The target is the multifunctional methyltransferase subunit TRM112-like protein, a small partner of several methyltransferases. The site in question combines a largely hydrophobic helical surface with nearby loops, including a stretch close to the C-terminus.

The target sequence is: MKLLTHNLLSSHVRGVGPRGFPLRLQATEVRVNPVEFNPDFVARMIPKVEWAVLLEAADTLHLIEVPKEPIQGYEQDETFLRKMHHVLLEVDVVEGTLQCPESGRVFPISRGIPNMLLSEEETET

The starting design is a helical minibinder of 63 residues: QKHLQEKAMRLLDAAIEYMAKGGYSDEAFRALRLFIKAISKNDEKLIRRFMRRLNRILRRKEQ

Predicted starting complex, target first:
């Protein structure tokens, strides 16, 4: 699972307020999968990222140098765009969990695929 | 069904990769967000509907 995928899922899972619901990421296996760098795509995605969600995920994965907010002039800063490309697209959570902090529900990540089924179990733990 | 959820998550990943490789459009990203919302609601009808819409957008007409 890419951190961009985590960010988009966290924004749309049932939760509180207009910011969506941050899913708590835990990882037991992480890989780096090279992805061709596309600066235009990265620059377009930066304003669409829920930055607080990204910061929490990056902290959990011990990814350094993710700033507290997008840097000013980021569209013209290849170093920053390459860093965000790596963080958002090349980091892959292969094994782990996503946890709803409000309900405590745990969604497994297996072979890089989160299981997001909202079944009858959503009414229990 | 659990097979639908797995197909949906694979399509989500494929859509992100398609856009990263130069396929980005506001229409594609809007379709992606609607698809994620359907997944989060576990609405099988909406999941299938937006899966078809997203697949149509990803099937770029290159010729």
């Amino acid at each position: 699972m890419k951190l961009l995928t985590h960010n988009l899922l966290s924004s749309h899972v049932r939760g509180v307020g207009p910011r969506g619901f941050p899913l708590r990421l835990q990882a037991t296996e992480v890989r780096v999968n090279p992805v061709e760098f596309n600066p235009d795509f990265v620059a377009r995605m930066i304003p669409k990222v829920e930055w607080a969600v990204l910061l929490e995920a990056a902290d959990t994965l011990h990814l350094i140098e993710v700033p507290k907010e997008p840097i000013q002039g980021y569209e013209q800063d290849e170093t920053f765009l390459r860093k965000m490309h790596h963080v958002l697209l090349e980091v892959d959570v292969v094994e782990g969990t996503l946890q709803c902090p409000e309900s405590g529900r745990v969604f497994p990540i297996s072979r890089g695929i989160p299981n997001m089924l909202l079944s009858e179990e959503e009414t229990e733990t | 069904q659990k097979h639908l959820q797995e197909k949906a998550m694979r399509l989500l990943d494929a859509a992100i990769e398609y856009m990263a490789k130069g396929g980005y459009s506001d229409e594609a990203f809007r379709a992606l967000r609607l698809f994620i919302k359907a997944i989060s609601k576990n609405d099988e009808k909406l999941i299938r509907r937006f899966m078809r819409r997203l697949n149509r957008i990803l099937r770029r007409k290159e010729q």

All structures and binding effects described here are computed, not measured. Every mutation is in the binder, and each mutant is compared with the running best, which begins as the starting design.

What do E17Y and Y24M do together? Predicted affinity falls. In the first helix, E17 forms a salt bridge with target K2, whereas tyrosine only grazes target V35. In the following loop, M24 keeps the contacts of Y24 with target F41, R44, M45 and K48, but a flexible chain may fill that patch less well than a ring. Either mutation could be responsible.

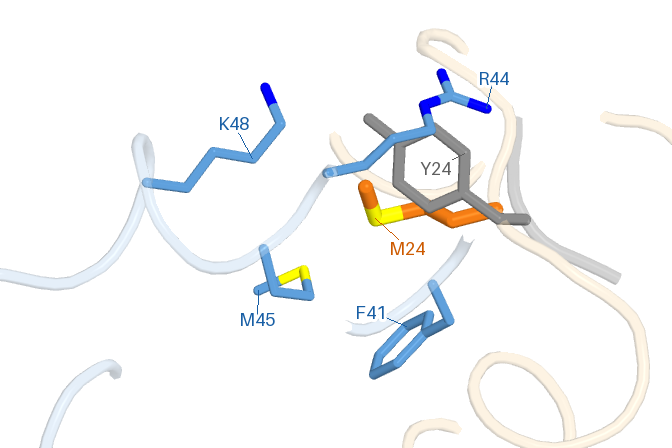
Y24M beside target F41, R44, M45 and K48, with the old side chain gray, the new one orange and target residues blue. Throughout, dashed lines are the polar contacts of just the one model drawn; the text goes by what most predictions agree on, which may be fewer bonds.

How does the binder respond to E17D and R33H? Predicted affinity holds about steady. The shorter D17 loses the salt bridge to target K2, which suggests that this bridge is dispensable. In the second helix, H33 lies against target H12 and hydrogen bonds to it, as arginine does.

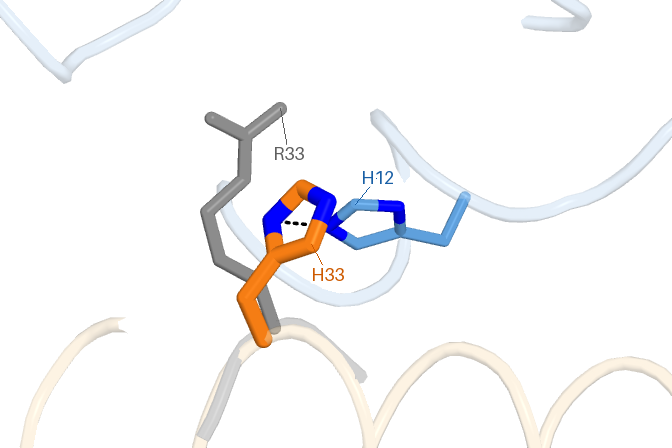
R33H next to target H12.

What about A20N with R33A? Little change in affinity is expected. N20 keeps alanine's contacts with target N38 and F41 and adds a hydrogen bond to the backbone of target E36. Meanwhile A33 lets go of target H12, and binder D13 loses its salt bridge to target K2. The gain and losses may cancel, or each may be minor.

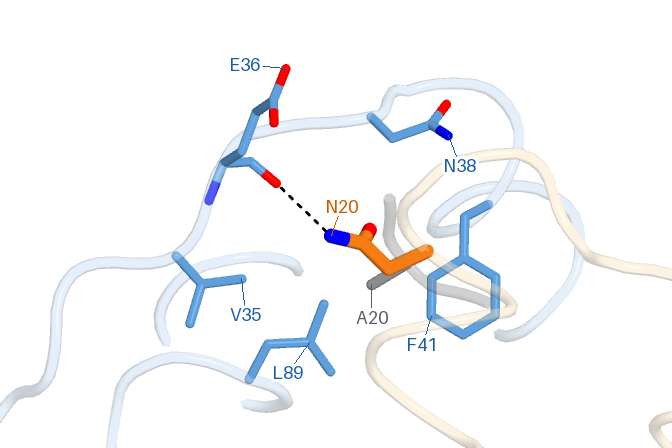
A20N among target V35, E36, N38, F41 and L89.

What happens when the first helix takes Q5E, M9F and L12V? This mutant is expected to enhance affinity. Q5 hydrogen bonds to the backbone of target P114, while E5 bonds to that of target M116 and L117. F9 retains methionine's contacts with target L9, I113 and P114 and trades target M116 for T5. The smaller V12 stays on target T5 but leaves target L9.

Plausibly the rigid ring fills the hydrophobic space between the target's helix and loop while valine makes room, although the contributions cannot be separated. All three mutations carry forward into the running best.

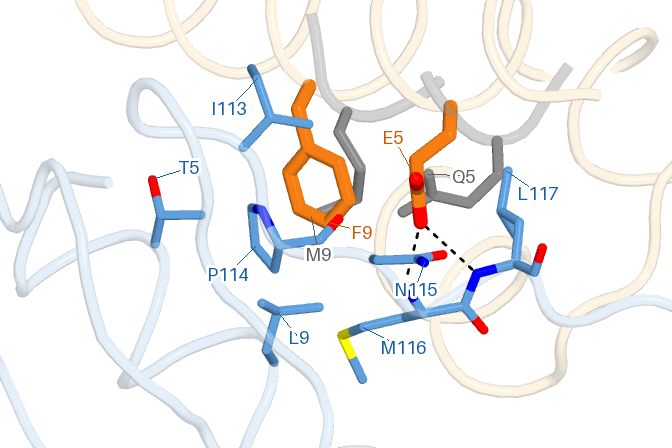
Q5E and M9F against target T5, L9 and the stretch from I113 to L117.

How do L4F, F9V and S40Q fare? They are expected to reduce affinity. V9 still touches target I113 and P114 but falls short of target T5 and L9, and binder E5 loses its hydrogen bonds to the target backbone. F4 merely brushes target L117, while Q40 moves from target H12 to F21 and bonds to the backbone of target L9 and S11. These additions apparently do not cover the losses.

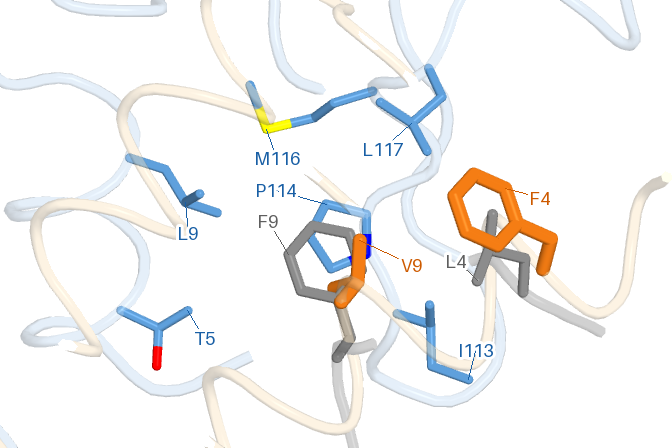
F9V and L4F with target T5, L9, I113, P114 and L117.

What comes of E5Y, M19W and A20N? Predicted affinity drops. Y5 rests on target M116 and L117 without glutamate's hydrogen bonds to their backbone. W19 meets target F41 as methionine does, and N20 again bonds to the backbone of target E36. Since A20N appeared earlier in a neutral mutant, the two bulky aromatics are the likelier cause.

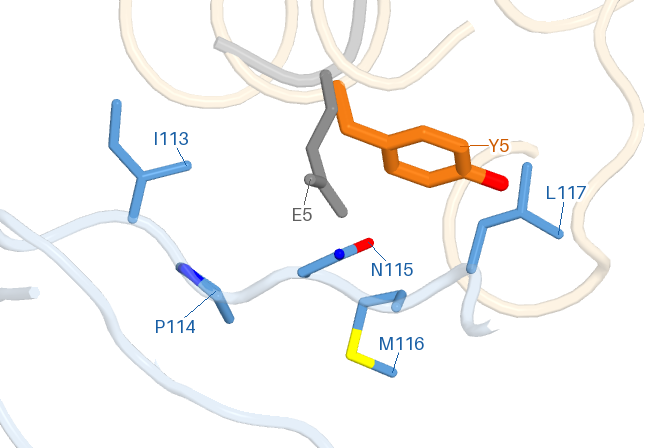
E5Y along the target loop from I113 to L117.

Where do E17S, K21S and S40R lead? Modelled affinity stays about level. S17 gives up the salt bridge to target K2, and binder position 21 remains at the edge of target N38. R40 leaves target H12 to lie across target V13, V16, F21 and L23, but that broader contact brings no net benefit here, and the mutations are not kept.

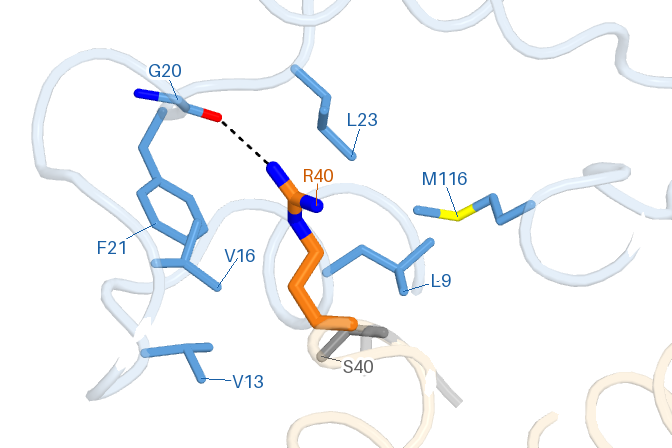
S40R near target V13, V16, F21 and L23.

What if E17Q and K37Q replace two charges with amides? The prediction is essentially unchanged. Q17 only skims target K2, with no salt bridge, and Q37 leans on target H12 just as lysine does. Neither charge seems essential.

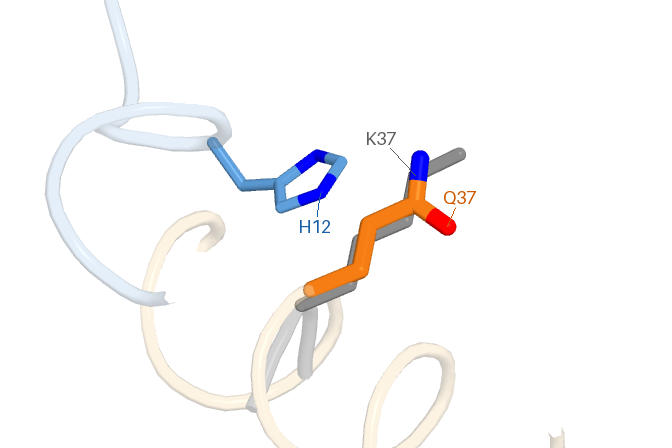
K37Q alongside target H12.

How does F9V behave with K37E? Predicted affinity falls sharply. Valine again loses the ring's contacts with target T5 and L9, while E37 stays on target H12. Lost hydrophobic packing is the visible explanation, though the charge reversal could add to the cost.

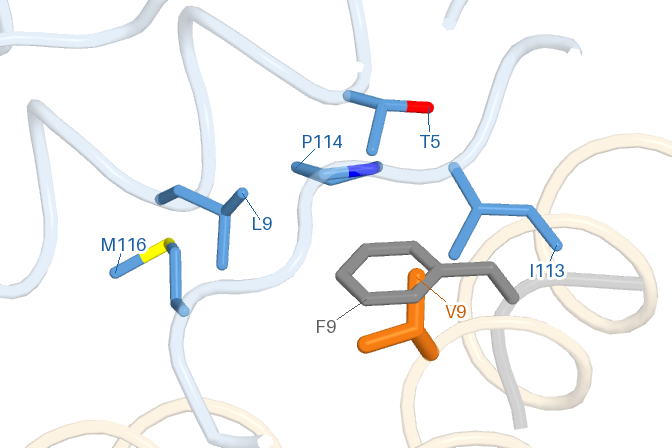
F9V facing target T5, L9, I113, P114 and M116.

What is the effect of E5Q and L58I? Expected affinity hardly moves. Q5 keeps the hydrogen bond to the backbone of target M116 but not the one to target L117, so a neutral amide seems an adequate substitute for the acid. Position 58, in the binder's third helix, makes no lasting contact with the target as either residue.

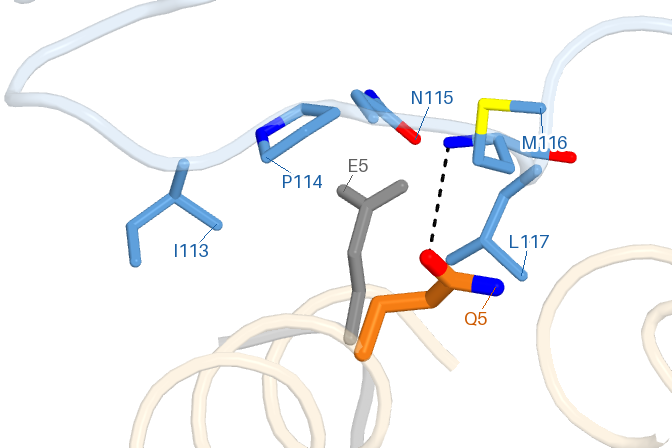
E5Q beside target N115, M116 and L117.

What follows from M19S, I36E and I39L? A large reduction in affinity is predicted. S19 nearly loses methionine's contact with target F41. I36 sits on target L8 and L9, whereas E36 keeps only the latter and bonds to the backbone of target S10. Binder position 39 is peripheral before and after.

The binder also shifts on the target, and its Y24 comes away from target F41, R44 and M45. Putting a charge against leucines while trimming a hydrophobic contact nearby probably unsettles this side of the interface.

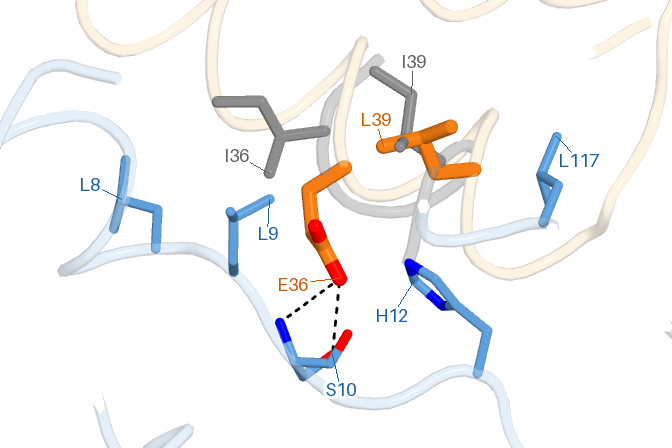
I36E and I39L with target L8, L9, S10, H12 and L117.

And E5Q combined with E17F? Predicted affinity is much the same. Q5 again holds the backbone of target M116, while F17 gives up the salt bridge to target K2 and finds no stable partner. That an aromatic is tolerated here hints that Y24M was the costlier half of the first mutant.

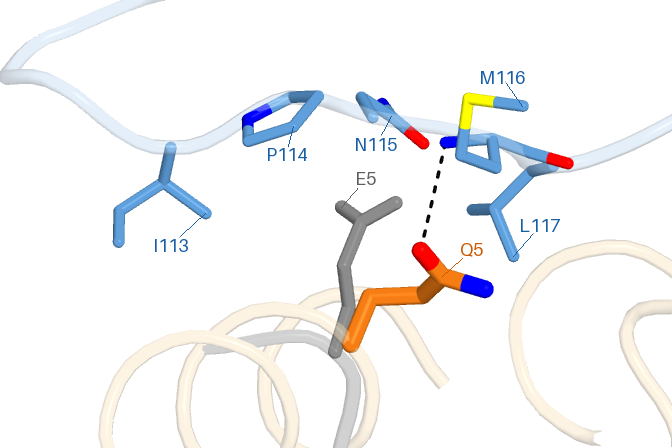
E5Q and the target segment from I113 to L117.

What do E5Q, R33K and N42G bring? No clear change in affinity is predicted. This time Q5 retains the bond to the backbone of target L117. K33 makes a backbone hydrogen bond with target H12, which R33 only grazes in the running best. In a binder loop, G42 loses most of asparagine's contact with target L117, apparently at little net cost.

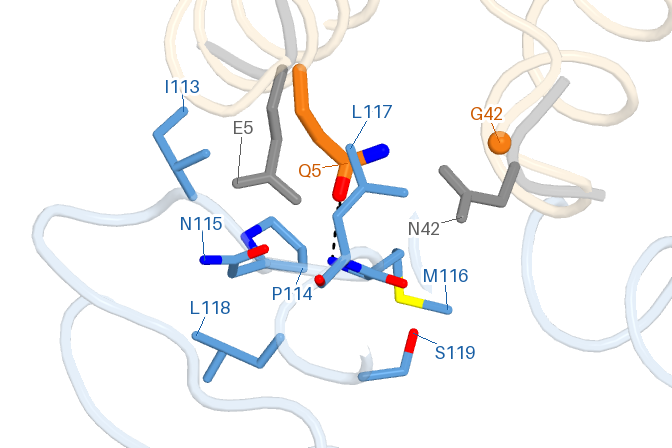
E5Q and N42G around target residues I113 to S119.

How does E5Q pair with K41Y? Computed affinity remains close to that of the running best. Y41 reaches target R14, where lysine has no regular contact. Q5 lies against target M116 and L117 without bonding to their backbone, suggesting that missing hydrogen bonds alone do not explain the earlier result with Y5.

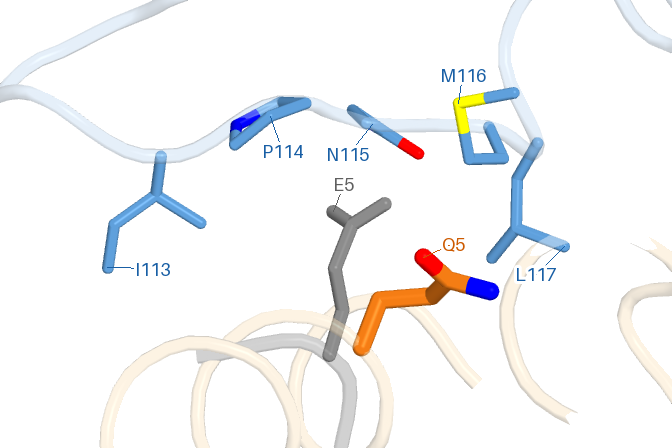
E5Q near target P114, N115, M116 and L117.

What happens with F9N and F29W? The pair is expected to reduce affinity. N9 gains a hydrogen bond to the backbone of target P114 but, like valine, loses target T5 and L9. In the second helix, W29 keeps phenylalanine's contacts with target M45 and K48 and adds target L8. A small polar group is probably a poor exchange for the ring at position 9, though tryptophan may have its own cost.

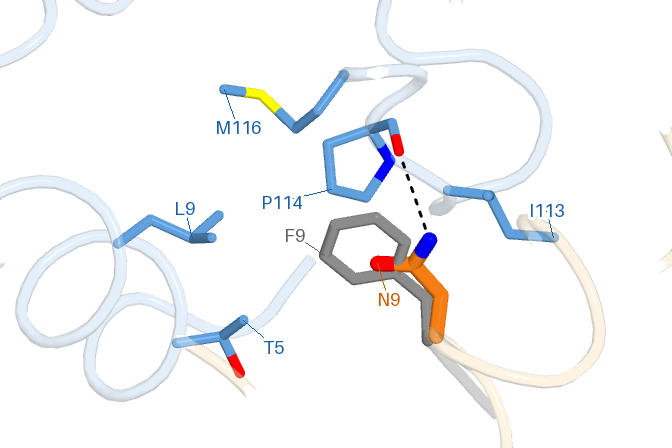
F9N among target T5, L9, I113, P114 and M116.

What about E5Q with I36L? Predicted affinity neither rises nor falls appreciably. Q5 again touches target M116 and L117 without the hydrogen bonds, and L36 covers target L8 and L9 as isoleucine does. Set beside the mutant carrying I36E, this suggests that hydrophobic character matters more here than the exact branching.

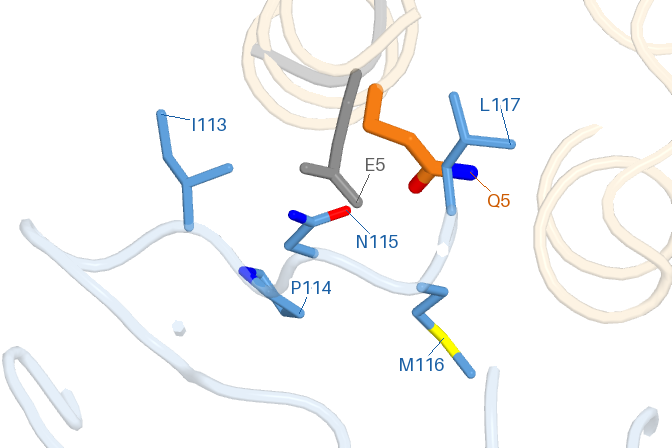
E5Q against the target loop around M116 and L117.

How do V12R and I47V play out? Predicted affinity drops steeply. V12 sits against target T5, but R12 makes only glancing contact with target T5, L9 and P114. Its binder neighbour F9 loses target T5 and L9, as though the long, charged side chain displaces the ring. In the third helix, V47 loses isoleucine's contact with target L117, but several neutral mutants lose that too, making arginine the stronger suspect.

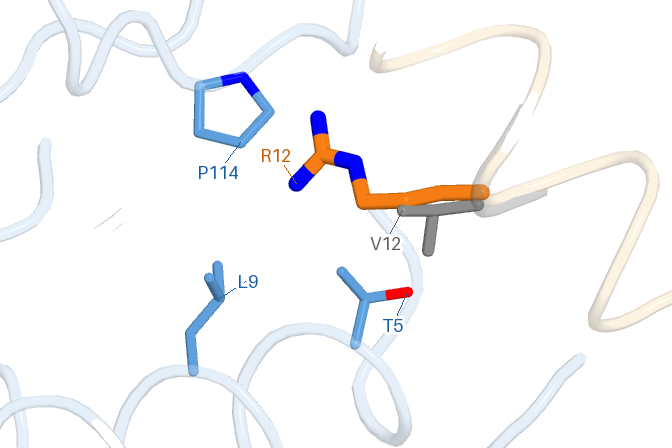
V12R next to target T5, L9 and P114.

What results from Q1E, F9V and K41G? This combination is expected to reduce affinity greatly. V9 once more fails to reach target T5 and L9. E1 loses a faint contact with target L117, and binder position 41 stays clear of the target, although glycine could loosen its helix. Every mutant with F9V fares worse despite different companions, which points to the missing ring.

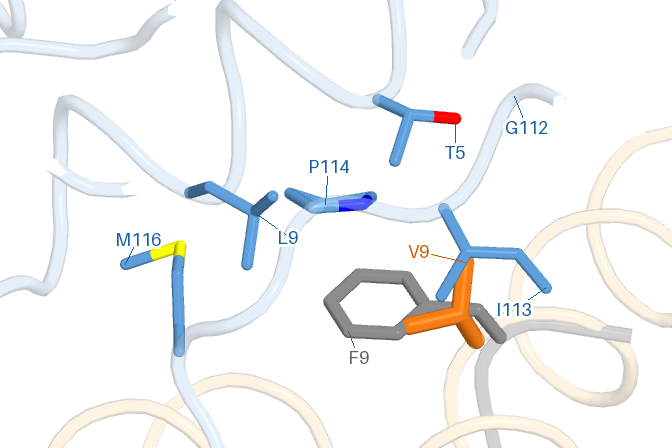
F9V with target T5, L9, G112, I113, P114 and M116.

What do Q1N and F35L do? Predicted affinity rises, and both mutations join the running best. N1 brushes target L117 much as glutamine does, and neither F35 nor L35, in the second helix, has a lasting contact with the target. Binder F9 gains target M116 and binder I47 leaves target L117, but the same exchange occurs in neutral mutants. The contacts do not explain this gain.

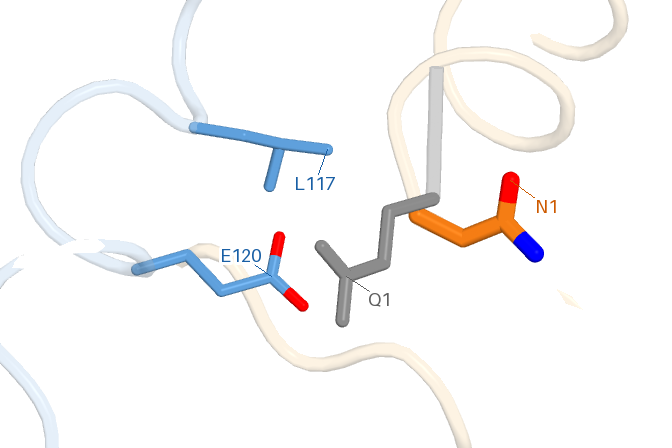
Q1N near target L117 and E120.

The best design overall carries Q1N, Q5E, M9F, L12V and F35L. Its interface is modelled with confidence, and its predicted affinity is far higher than that of the starting design.

Its sequence is: NKHLEEKAFRLVDAAIEYMAKGGYSDEAFRALRLLIKAISKNDEKLIRRFMRRLNRILRRKEQ

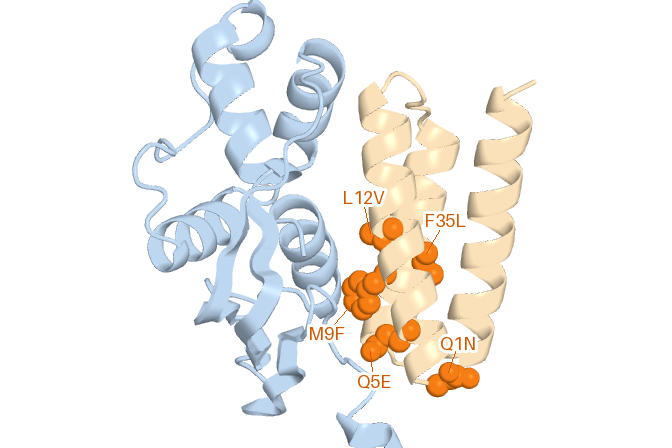
The whole final complex, with the target pale blue, the binder pale orange and side chains that differ from the start as orange spheres.

So what does this target want? Because the mutations come in groups, the lessons are inferences, but the predictions most consistently favor a large hydrophobic side chain at binder position 9, where phenylalanine spans target T5 and L9 on one side and target I113 and P114 on the other. Nearby they favor a compact nonpolar residue at position 12, and glutamate or glutamine at position 5 along target M116 and L117.

Across the rest of the site, the predictions favor isoleucine or leucine at binder position 36 against target L8 and L9, and keeping binder M19, Y24 and F29 on the patch formed by target F41, M45 and K48. Binder positions 17 and 33 accept varied side chains, and extra contacts from positions 40 and 41 bring no evident gain. The changes to avoid are a small or polar residue at position 9, a charge at 12 or 36, and, less certainly, bulky aromatics at 5 and 19.